Target, the N-terminal domain-containing azaphilone pigments biosynthesis cluster protein L from Aspergillaceae (possibly a single domain): MDGLSSATSVIAVIQLTGSIVKICGSYIQEAKNARDEILELQQAVTDLEGVLRELNVLLQSPNGSKLSSSQTLASSITRCRSTLEALEEILQPGRRKQAMRRLGLRALAWPIKRKQAKGIASDLQEYKSTFTLSLQIDQI

Starting binder, a nanobody: QVQLVESGGALVQPGGSLRLSCAASGFTLDFAIMRWYRQAPGKEREWVAGMFSNYGFISYEDSVKGRFTISRDDARNTVYLQMNSLKPEDTAVYYCNVRKGEDYWGQGTQVTVSS

The two are predicted to dock like this:
């Protein structure tokens, strides 16, 4: 993946993080339970977005060319994108609200089990660490 | 190169069962979104089922819930769709889709449910 493709991929991931933060906000406002888990996930995605924005700036810079050729970074961006796309797909509040209306329920139900949420959070932290390390190596 | 090859489509009677397979080559299914779509004659392609390789994320279109099961076998690098209690309205070409960096599609396999 060339430098432009990596930067384009990071921008798409940033857009996904924004979407997921909004979706989490809807669940926090409407859910009857799991509020602490939702807040923790939202915070993890927000923290990841911050690091991705710094990474995007670096990849867009003249000094970012050797970083954009890193297979480890490219692989981590791809995995991160896949994880966030899958998360967005399962969380889509329109689909969940429609199912709840068919059952006569008004509260938006959080569709993620505790063990699933911990696995996601672990992977998000791993992505963030990889991206943070990439930023630090370039500064040296 | 990356390739997806579907198989298992057949003619079956209503109430019957089929298992579709989608064999992937050129990449592994870790951190991948795997989906099945179907397209009946004269209709738009519709999503049927999806899974993500991690976390146990699985979802189904309402009309197939309880009848169809999506799964994978990492050792065979293959995605499956187990279809039970088949109905004439399930007749379609079934397509495998895997998203991992890019979207990849199989050629489709024909399922016909007829009495």
């Amino acid at each position: 993946m060339d430098g432009l493709s990596s930067a384009t991929s990071v921008i798409a991931v940033i857009q996904l993080t924004g979407s997921i933060v909004k979706i989490c906000g809807s669940y926090i406002q409407e859910a009857k339970n799991a509020r602490d888990e939702i807040l923790e996930l939202q915070q993890a995605v927000t923290d990841l977005e911050g690091v991705l924005r710094e990474l995007n700036v670096l990849l867009q810079s003249p000094n970012g060319s050797k970083l954009s050729s890193s297979q480890t970074l490219a692989s981590s961006i791809t995995r991160c994108r896949s994880t966030l796309e899958a998360l967005e797909e399962i969380l889509q509040p329109g689909r969940r609200k429609q199912a709840m209306r068919r059952l006569g329920l008004r509260a938006l139900a959080w569709p993620i089990k505790r063990k699933q949420a911990k696995g996601i959070a672990s992977d998000l932290q791993e992505y963030k660490s990889t991206f943070t390390l990439s930023l630090q190596i370039d500064q040296i | 190169q990356v390739q997806l090859v579907e198989s298992g489509g057949a003619l079956v009677q209503p109430g019957g069962s089929l298992r579709l397979s989608c064999a992937a080559s050129g990449f592994t299914l870790d951190f991948a979104i795997m989906r099945w779509y179907r397209q009946a004659p004269g209709k738009e392609r519709e999503w049927v089922a999806g899974m993500f390789s991690n976390y146990g994320f699985i979802s189904y279109e309402d009309s197939v819930k309880g009848r169809f099961t999506i799964s994978r076998d990492d050792a065979r690098n293959t995605v499956y769709l187990q279809m039970n209690s088949l109905k004439p309205e399930d007749t379609a070409v079934y397509y495998c889709n895997v998203r991992k960096g890019e979207d990849y599609w199989g050629q489709g396999t024909q399922v016909t449910v007829s009495s």

The site comprised helical target residues around Arg79 to Ile90 and Gln116 to Tyr127, with an adjoining loop. Numbering is sequential along each chain, not by an antibody scheme. Initially, binder Phe52, Tyr55 and Phe57 in CDR2 covered a patch around target Thr83, Ala86 and Ile120, while binder Arg35 and Arg99 paired with target Glu89 and Glu85, respectively. All structures and binding changes described here were predicted by a computational model, not observed experimentally.

Below, residues are the binder's unless assigned to the target, and the incumbent is the best design so far.

## Candidate 1

Ile33 to Val with Phe52 to Tyr made predicted binding much weaker. Ile33 had rested against target Glu85 and Ala86, and Phe52 against target Ser82, Thr83 and Ala86. No reliable pose emerged. The added hydroxyl may have fitted poorly, but neither mutation was isolated.

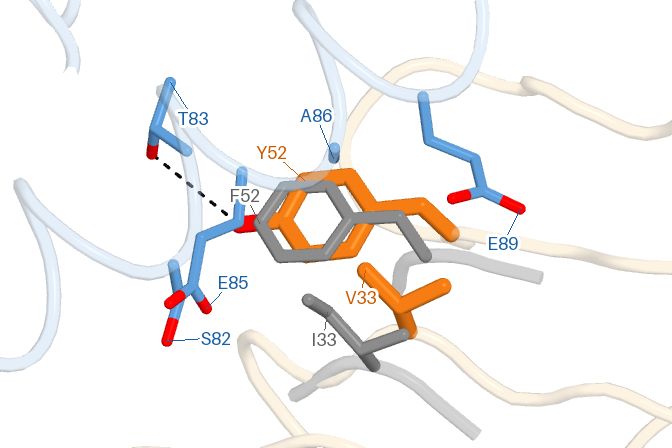
Phe52 to Tyr and Ile33 to Val near target Ser82, Glu85 and Ala86, with old side chains gray, new ones orange and target residues blue. These views use one predicted model apiece and draw its polar contacts as dashes; the text counts only contacts that most of the models share.

## Candidate 2

With Phe31 to His and Phe57 to Tyr, the nanobody was far less likely to bind, by the model. Phe31 had touched target Arg79, while Phe57 lay among target Leu87, Ile90, Ile112 and Ile120. Both replacements added polarity, but their contacts could not be established.

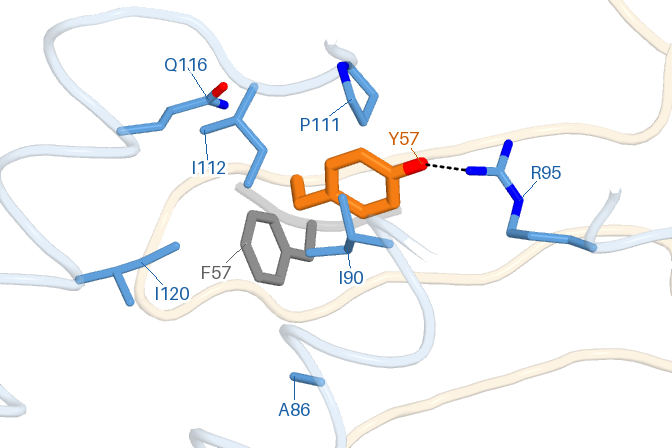
Phe57 to Tyr near target Ile90, Ile112 and Ile120.

## Candidate 3

Phe52 to Trp plus Ser59 to Tyr was predicted to be very harmful. Ser59 had made no lasting contact, whereas Phe52 lay against the target helix at Ala86. A bulkier indole may have crowded that spot, although the complex was too uncertain to confirm this.

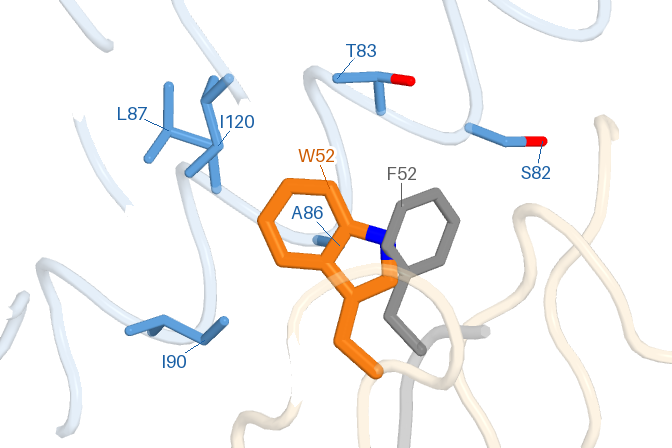
Phe52 to Trp near target Ser82, Thr83 and Ala86.

## Candidate 4

Mutating Arg35 to Lys and Arg99 to Asn gave much weaker predicted binding. The arginines had formed salt bridges to target Glu89 and Glu85, and the candidate could not be placed reliably. Lysine has a shorter reach and asparagine no charge, so both pairings plausibly suffered.

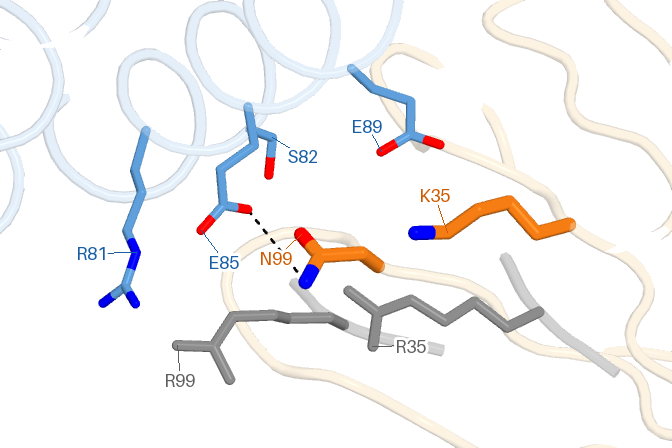
Arg99 to Asn and Arg35 to Lys near target Arg81, Glu85 and Glu89.

## Candidate 5

The combination of Phe31 to Gln, Arg35 to Tyr and Tyr55 to Trp was expected to be a weaker binder, leaving the starting design as incumbent. It removed the ring beside target Arg79, the charge facing target Glu89 and the hydroxyl suited to target Asp123. With no dependable pose, any of these could have mattered.

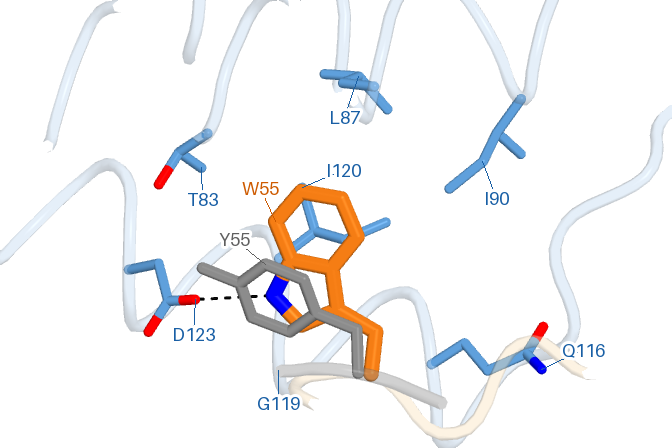
Tyr55 to Trp near target Thr83, Ile120 and Asp123.

## Candidate 6

Phe31 to Met with Phe57 to Tyr made predicted binding much stronger, and this candidate became the incumbent. The pose shifted. Met31 kept the contact with target Arg79 and the backbone hydrogen bond to target Ser82, and also packed against that serine. Tyr57 left most of the hydrophobic patch, lying against target Glu89 and Ile90 and hydrogen bonding to target Gln92. Trp47 reached target Arg95, and Arg99 escaped the like charge of target Arg81.

Candidate 2 differed only in having His31, so alongside Tyr57 methionine was strongly preferred to histidine, perhaps because a flexible, nonpolar chain adapted better to the helix.

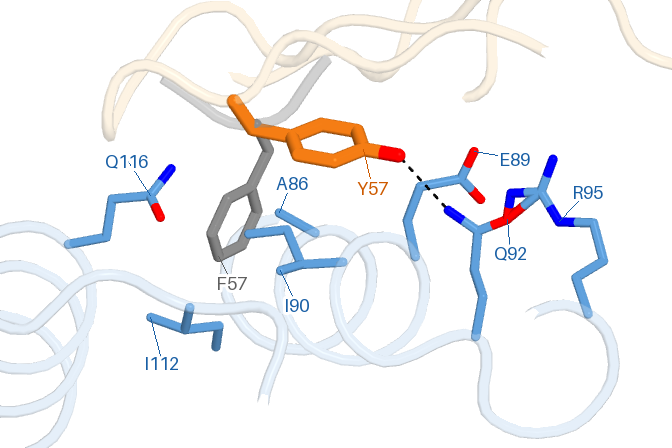
Phe57 to Tyr near target Glu89, Ile90 and Gln92.

## Candidate 7

Arg35 to Leu and Phe52 to Asn were together predicted to be very harmful. No trustworthy complex resulted. Leucine could not preserve the salt bridge to target Glu89, and a small, polar asparagine probably covered target Ala86 less well than a phenyl ring.

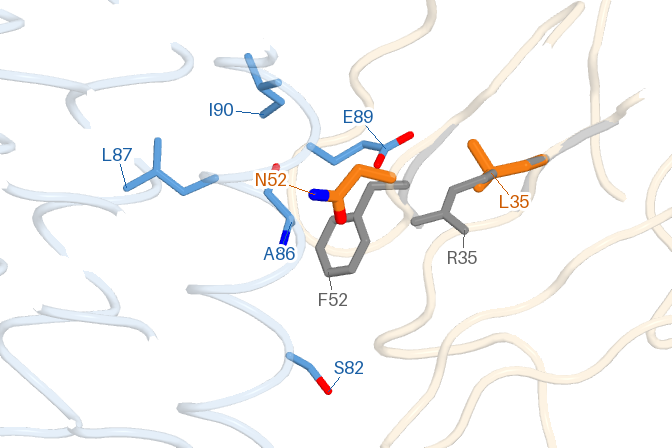
Phe52 to Asn and Arg35 to Leu, overlaid on the incumbent's pose near target Ala86 and Glu89.

## Candidate 8

With Ile33 to Val and Ile58 to Lys, the nanobody was more likely to bind, by the model, and both were carried forward. The shorter Val33 still touched target Glu85 and Glu89 but released target Ala86. Arg35 added packing against target Glu89, and Trp47 moved from target Arg95 to target Pro93 and Gly94. Position 58 made no stable contact before or after. Trimming residue 33 may have let its neighbours settle, though the lysine could have contributed indirectly.

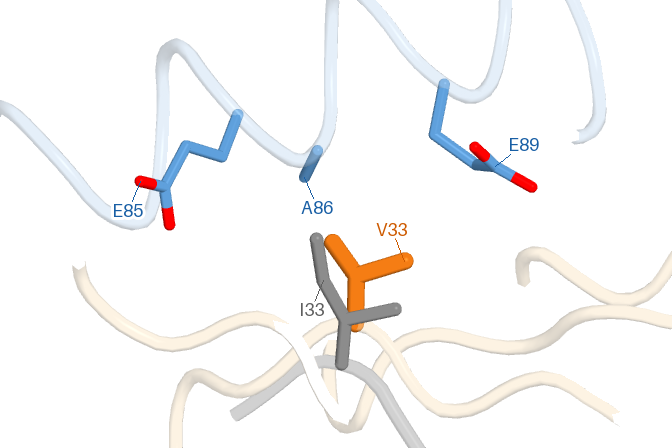
Ile33 to Val near target Glu85, Ala86 and Glu89.

## Candidate 9

After Lys58 to Thr and Glu102 to Leu, predicted binding was far weaker. Neither original residue had touched the target consistently, and the new pose was uncertain, so the contacts did not explain the result.

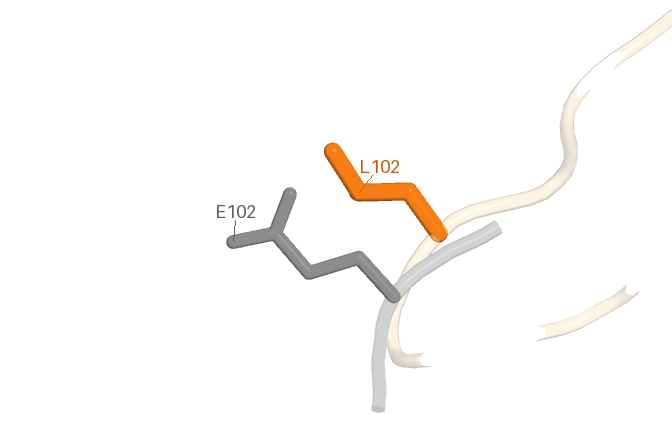
Glu102 to Leu, with no target residue near enough to draw.

## Candidate 10

Met31 to Phe, Gly56 to Asp and Glu102 to Leu were jointly predicted to be harmful. Phe31 retained the contacts with target Arg79 and Ser82, residue 56 still only grazed target Gln116, and residue 102 stayed out of contact. Phe52 and Tyr55 exchanged some packing partners, and Tyr55 lost its backbone hydrogen bond to target Gln116, which may have outweighed the new packing.

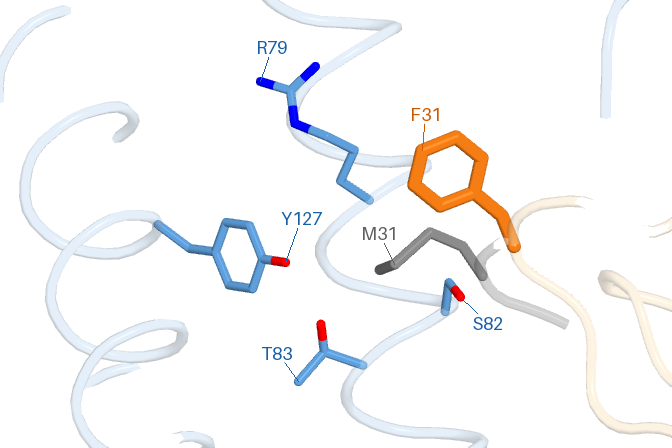
Met31 to Phe near target Arg79, Ser82 and Tyr127.

## Candidate 11

The design carrying Tyr55 to Glu and Tyr57 to Lys was expected to be a much weaker binder. Tyr55 had hydrogen bonded to target Thr83 and Asp123, and Tyr57 had covered target Glu89 and Ile90. No pose was convincing, but losing both rings and bringing an acid toward target Asp123 were plausible causes.

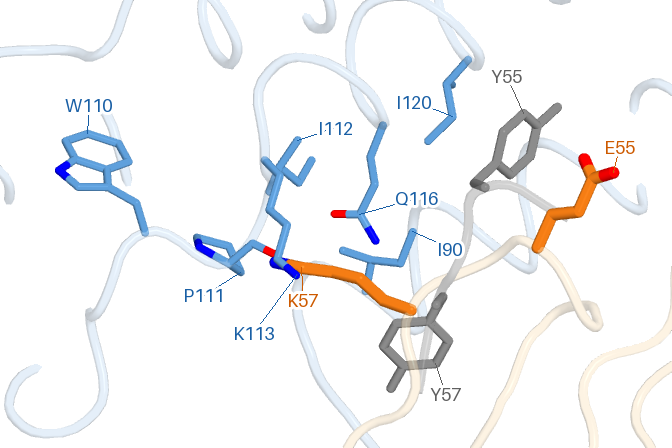
Tyr55 to Glu and Tyr57 to Lys, overlaid on the incumbent's pose near target Ile90, Gln116 and Ile120.

## Candidate 12

Met31 to Tyr, Gly50 to His and Ser59 to Met left the nanobody far less likely to bind, by the model. Met31 had lain against target Arg79 and Ser82, while Gly50 and Ser59 brushed target Glu89 and Pro93, respectively. All three residues grew, suggesting crowding, although their placement remained unresolved.

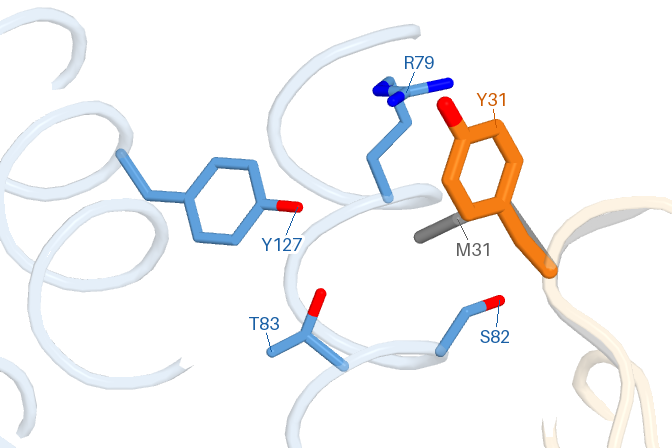
Met31 to Tyr, overlaid on the incumbent's pose near target Arg79 and Ser82.

## Candidate 13

Combining Tyr55 to Phe, Arg99 to Ile and Asp103 to Ile sharply weakened predicted binding. Tyr55 had hydrogen bonded to target Asp123, Arg99 had paired with target Glu85 and Glu88, and Asp103 with target Arg95. Nonpolar side chains could make none of these bonds, which probably explained the lack of a clear pose.

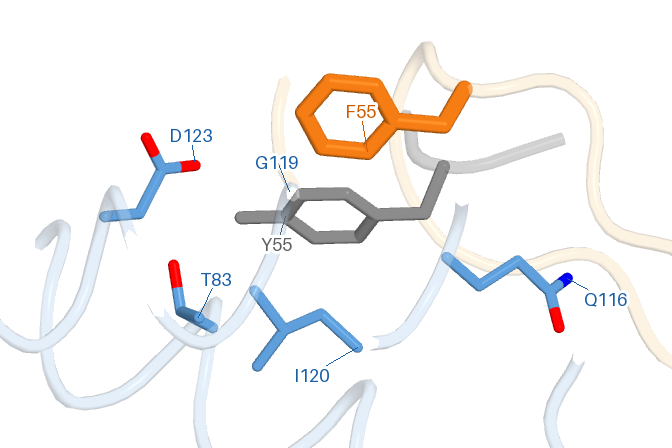
Tyr55 to Phe, overlaid on the incumbent's pose near target Thr83 and Asp123.

## Candidate 14

The set of Phe52 to Arg, Arg99 to Gln and Asp103 to Glu was predicted to be very harmful. It put a charge where a ring had covered target Ala86, neutralized the partner of target Glu85 and Glu88, and lengthened the acid facing target Arg95. The first two seemed likelier causes, but no dependable structure was available.

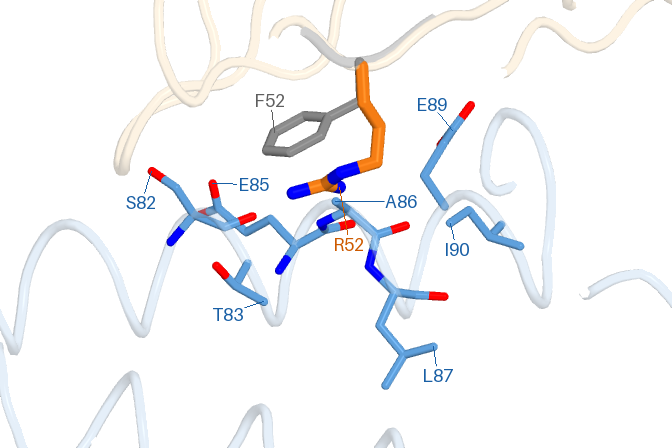
Phe52 to Arg, overlaid on the incumbent's pose near target Ser82 and Ala86.

## Candidate 15

The design carrying Ser53 to Asp, Gly56 to Asp and Glu102 to Leu was expected to be a stronger binder and became the incumbent. Positions 53 and 102 still lacked stable contacts, and Asp56, like the glycine, only skimmed target Gln116. Tyr55 gained contact with target Ala86, while Met31 lost target Arg79. These small shifts did not clearly explain the gain. Candidate 10 had shared two of the mutations, so the contrast lay in adding Asp53, keeping Met31, or both.

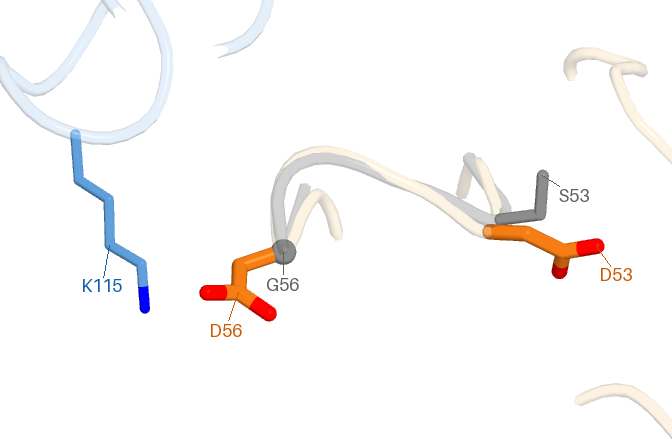
Gly56 to Asp and Ser53 to Asp near target Lys115.

## Candidate 16

With Gly50 to Val, Phe52 to Leu and Asp56 to Phe, predicted binding was much weaker. The ring over target Ala86 was lost, and bulk was added at glancing contacts with target Glu89 and Gln116. Either could have spoiled the fit, but the pose was too doubtful to tell.

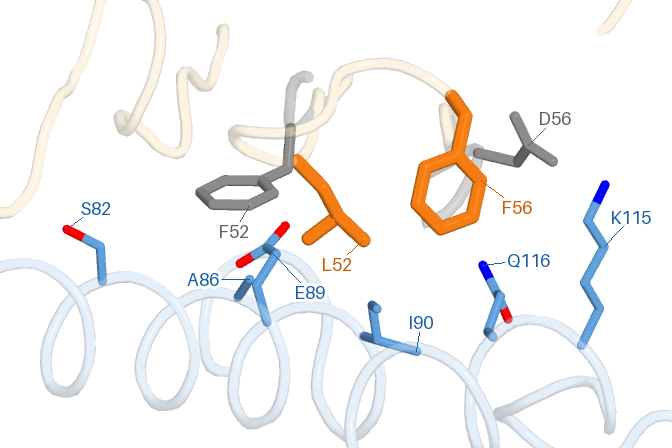
Asp56 to Phe and Phe52 to Leu, overlaid on the incumbent's pose near target Ala86, Lys115 and Gln116.

## Final design

Candidate 15 was the best overall, with far stronger predicted binding than the start and a confidently modelled interface. It carried Phe31 to Met, Ile33 to Val, Ser53 to Asp, Gly56 to Asp, Phe57 to Tyr, Ile58 to Lys and Glu102 to Leu.

Final sequence: QVQLVESGGALVQPGGSLRLSCAASGFTLDMAVMRWYRQAPGKEREWVAGMFDNYDYKSYEDSVKGRFTISRDDARNTVYLQMNSLKPEDTAVYYCNVRKGLDYWGQGTQVTVSS

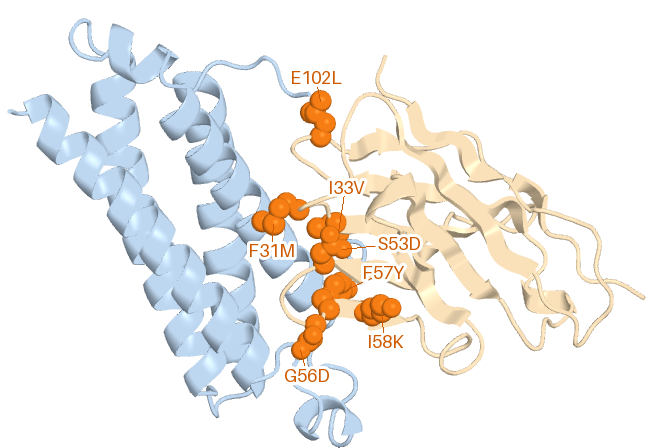
The final complex, with the target pale blue, the binder pale orange and side chains differing from the start as orange spheres.

## Preferences of the site

Because mutations came in groups, these preferences are largely inferred. The predictions favored an aromatic CDR2, with Phe52 over target Ala86, Tyr55 against target Thr83 and Ile120 and hydrogen bonded to target Asp123, and Tyr57 against target Glu89 and Ile90. Beside it, they favored flexible Met31 at target Ser82 and compact Val33 at target Glu85 and Glu89.

They also favored complementary charges: Arg35 for target Glu89, Arg99 for target Glu85 and Glu88, and Asp103 for target Arg95. Framework Tyr37 and Trp47 engaged the target loop around Gly94.

Every candidate that replaced Arg35, Phe52, Tyr55, Arg99 or Asp103, or enlarged Gly50 or Ser59, had weaker predicted binding. The predictions thus favored keeping those rings and charges and avoiding extra bulk beside them.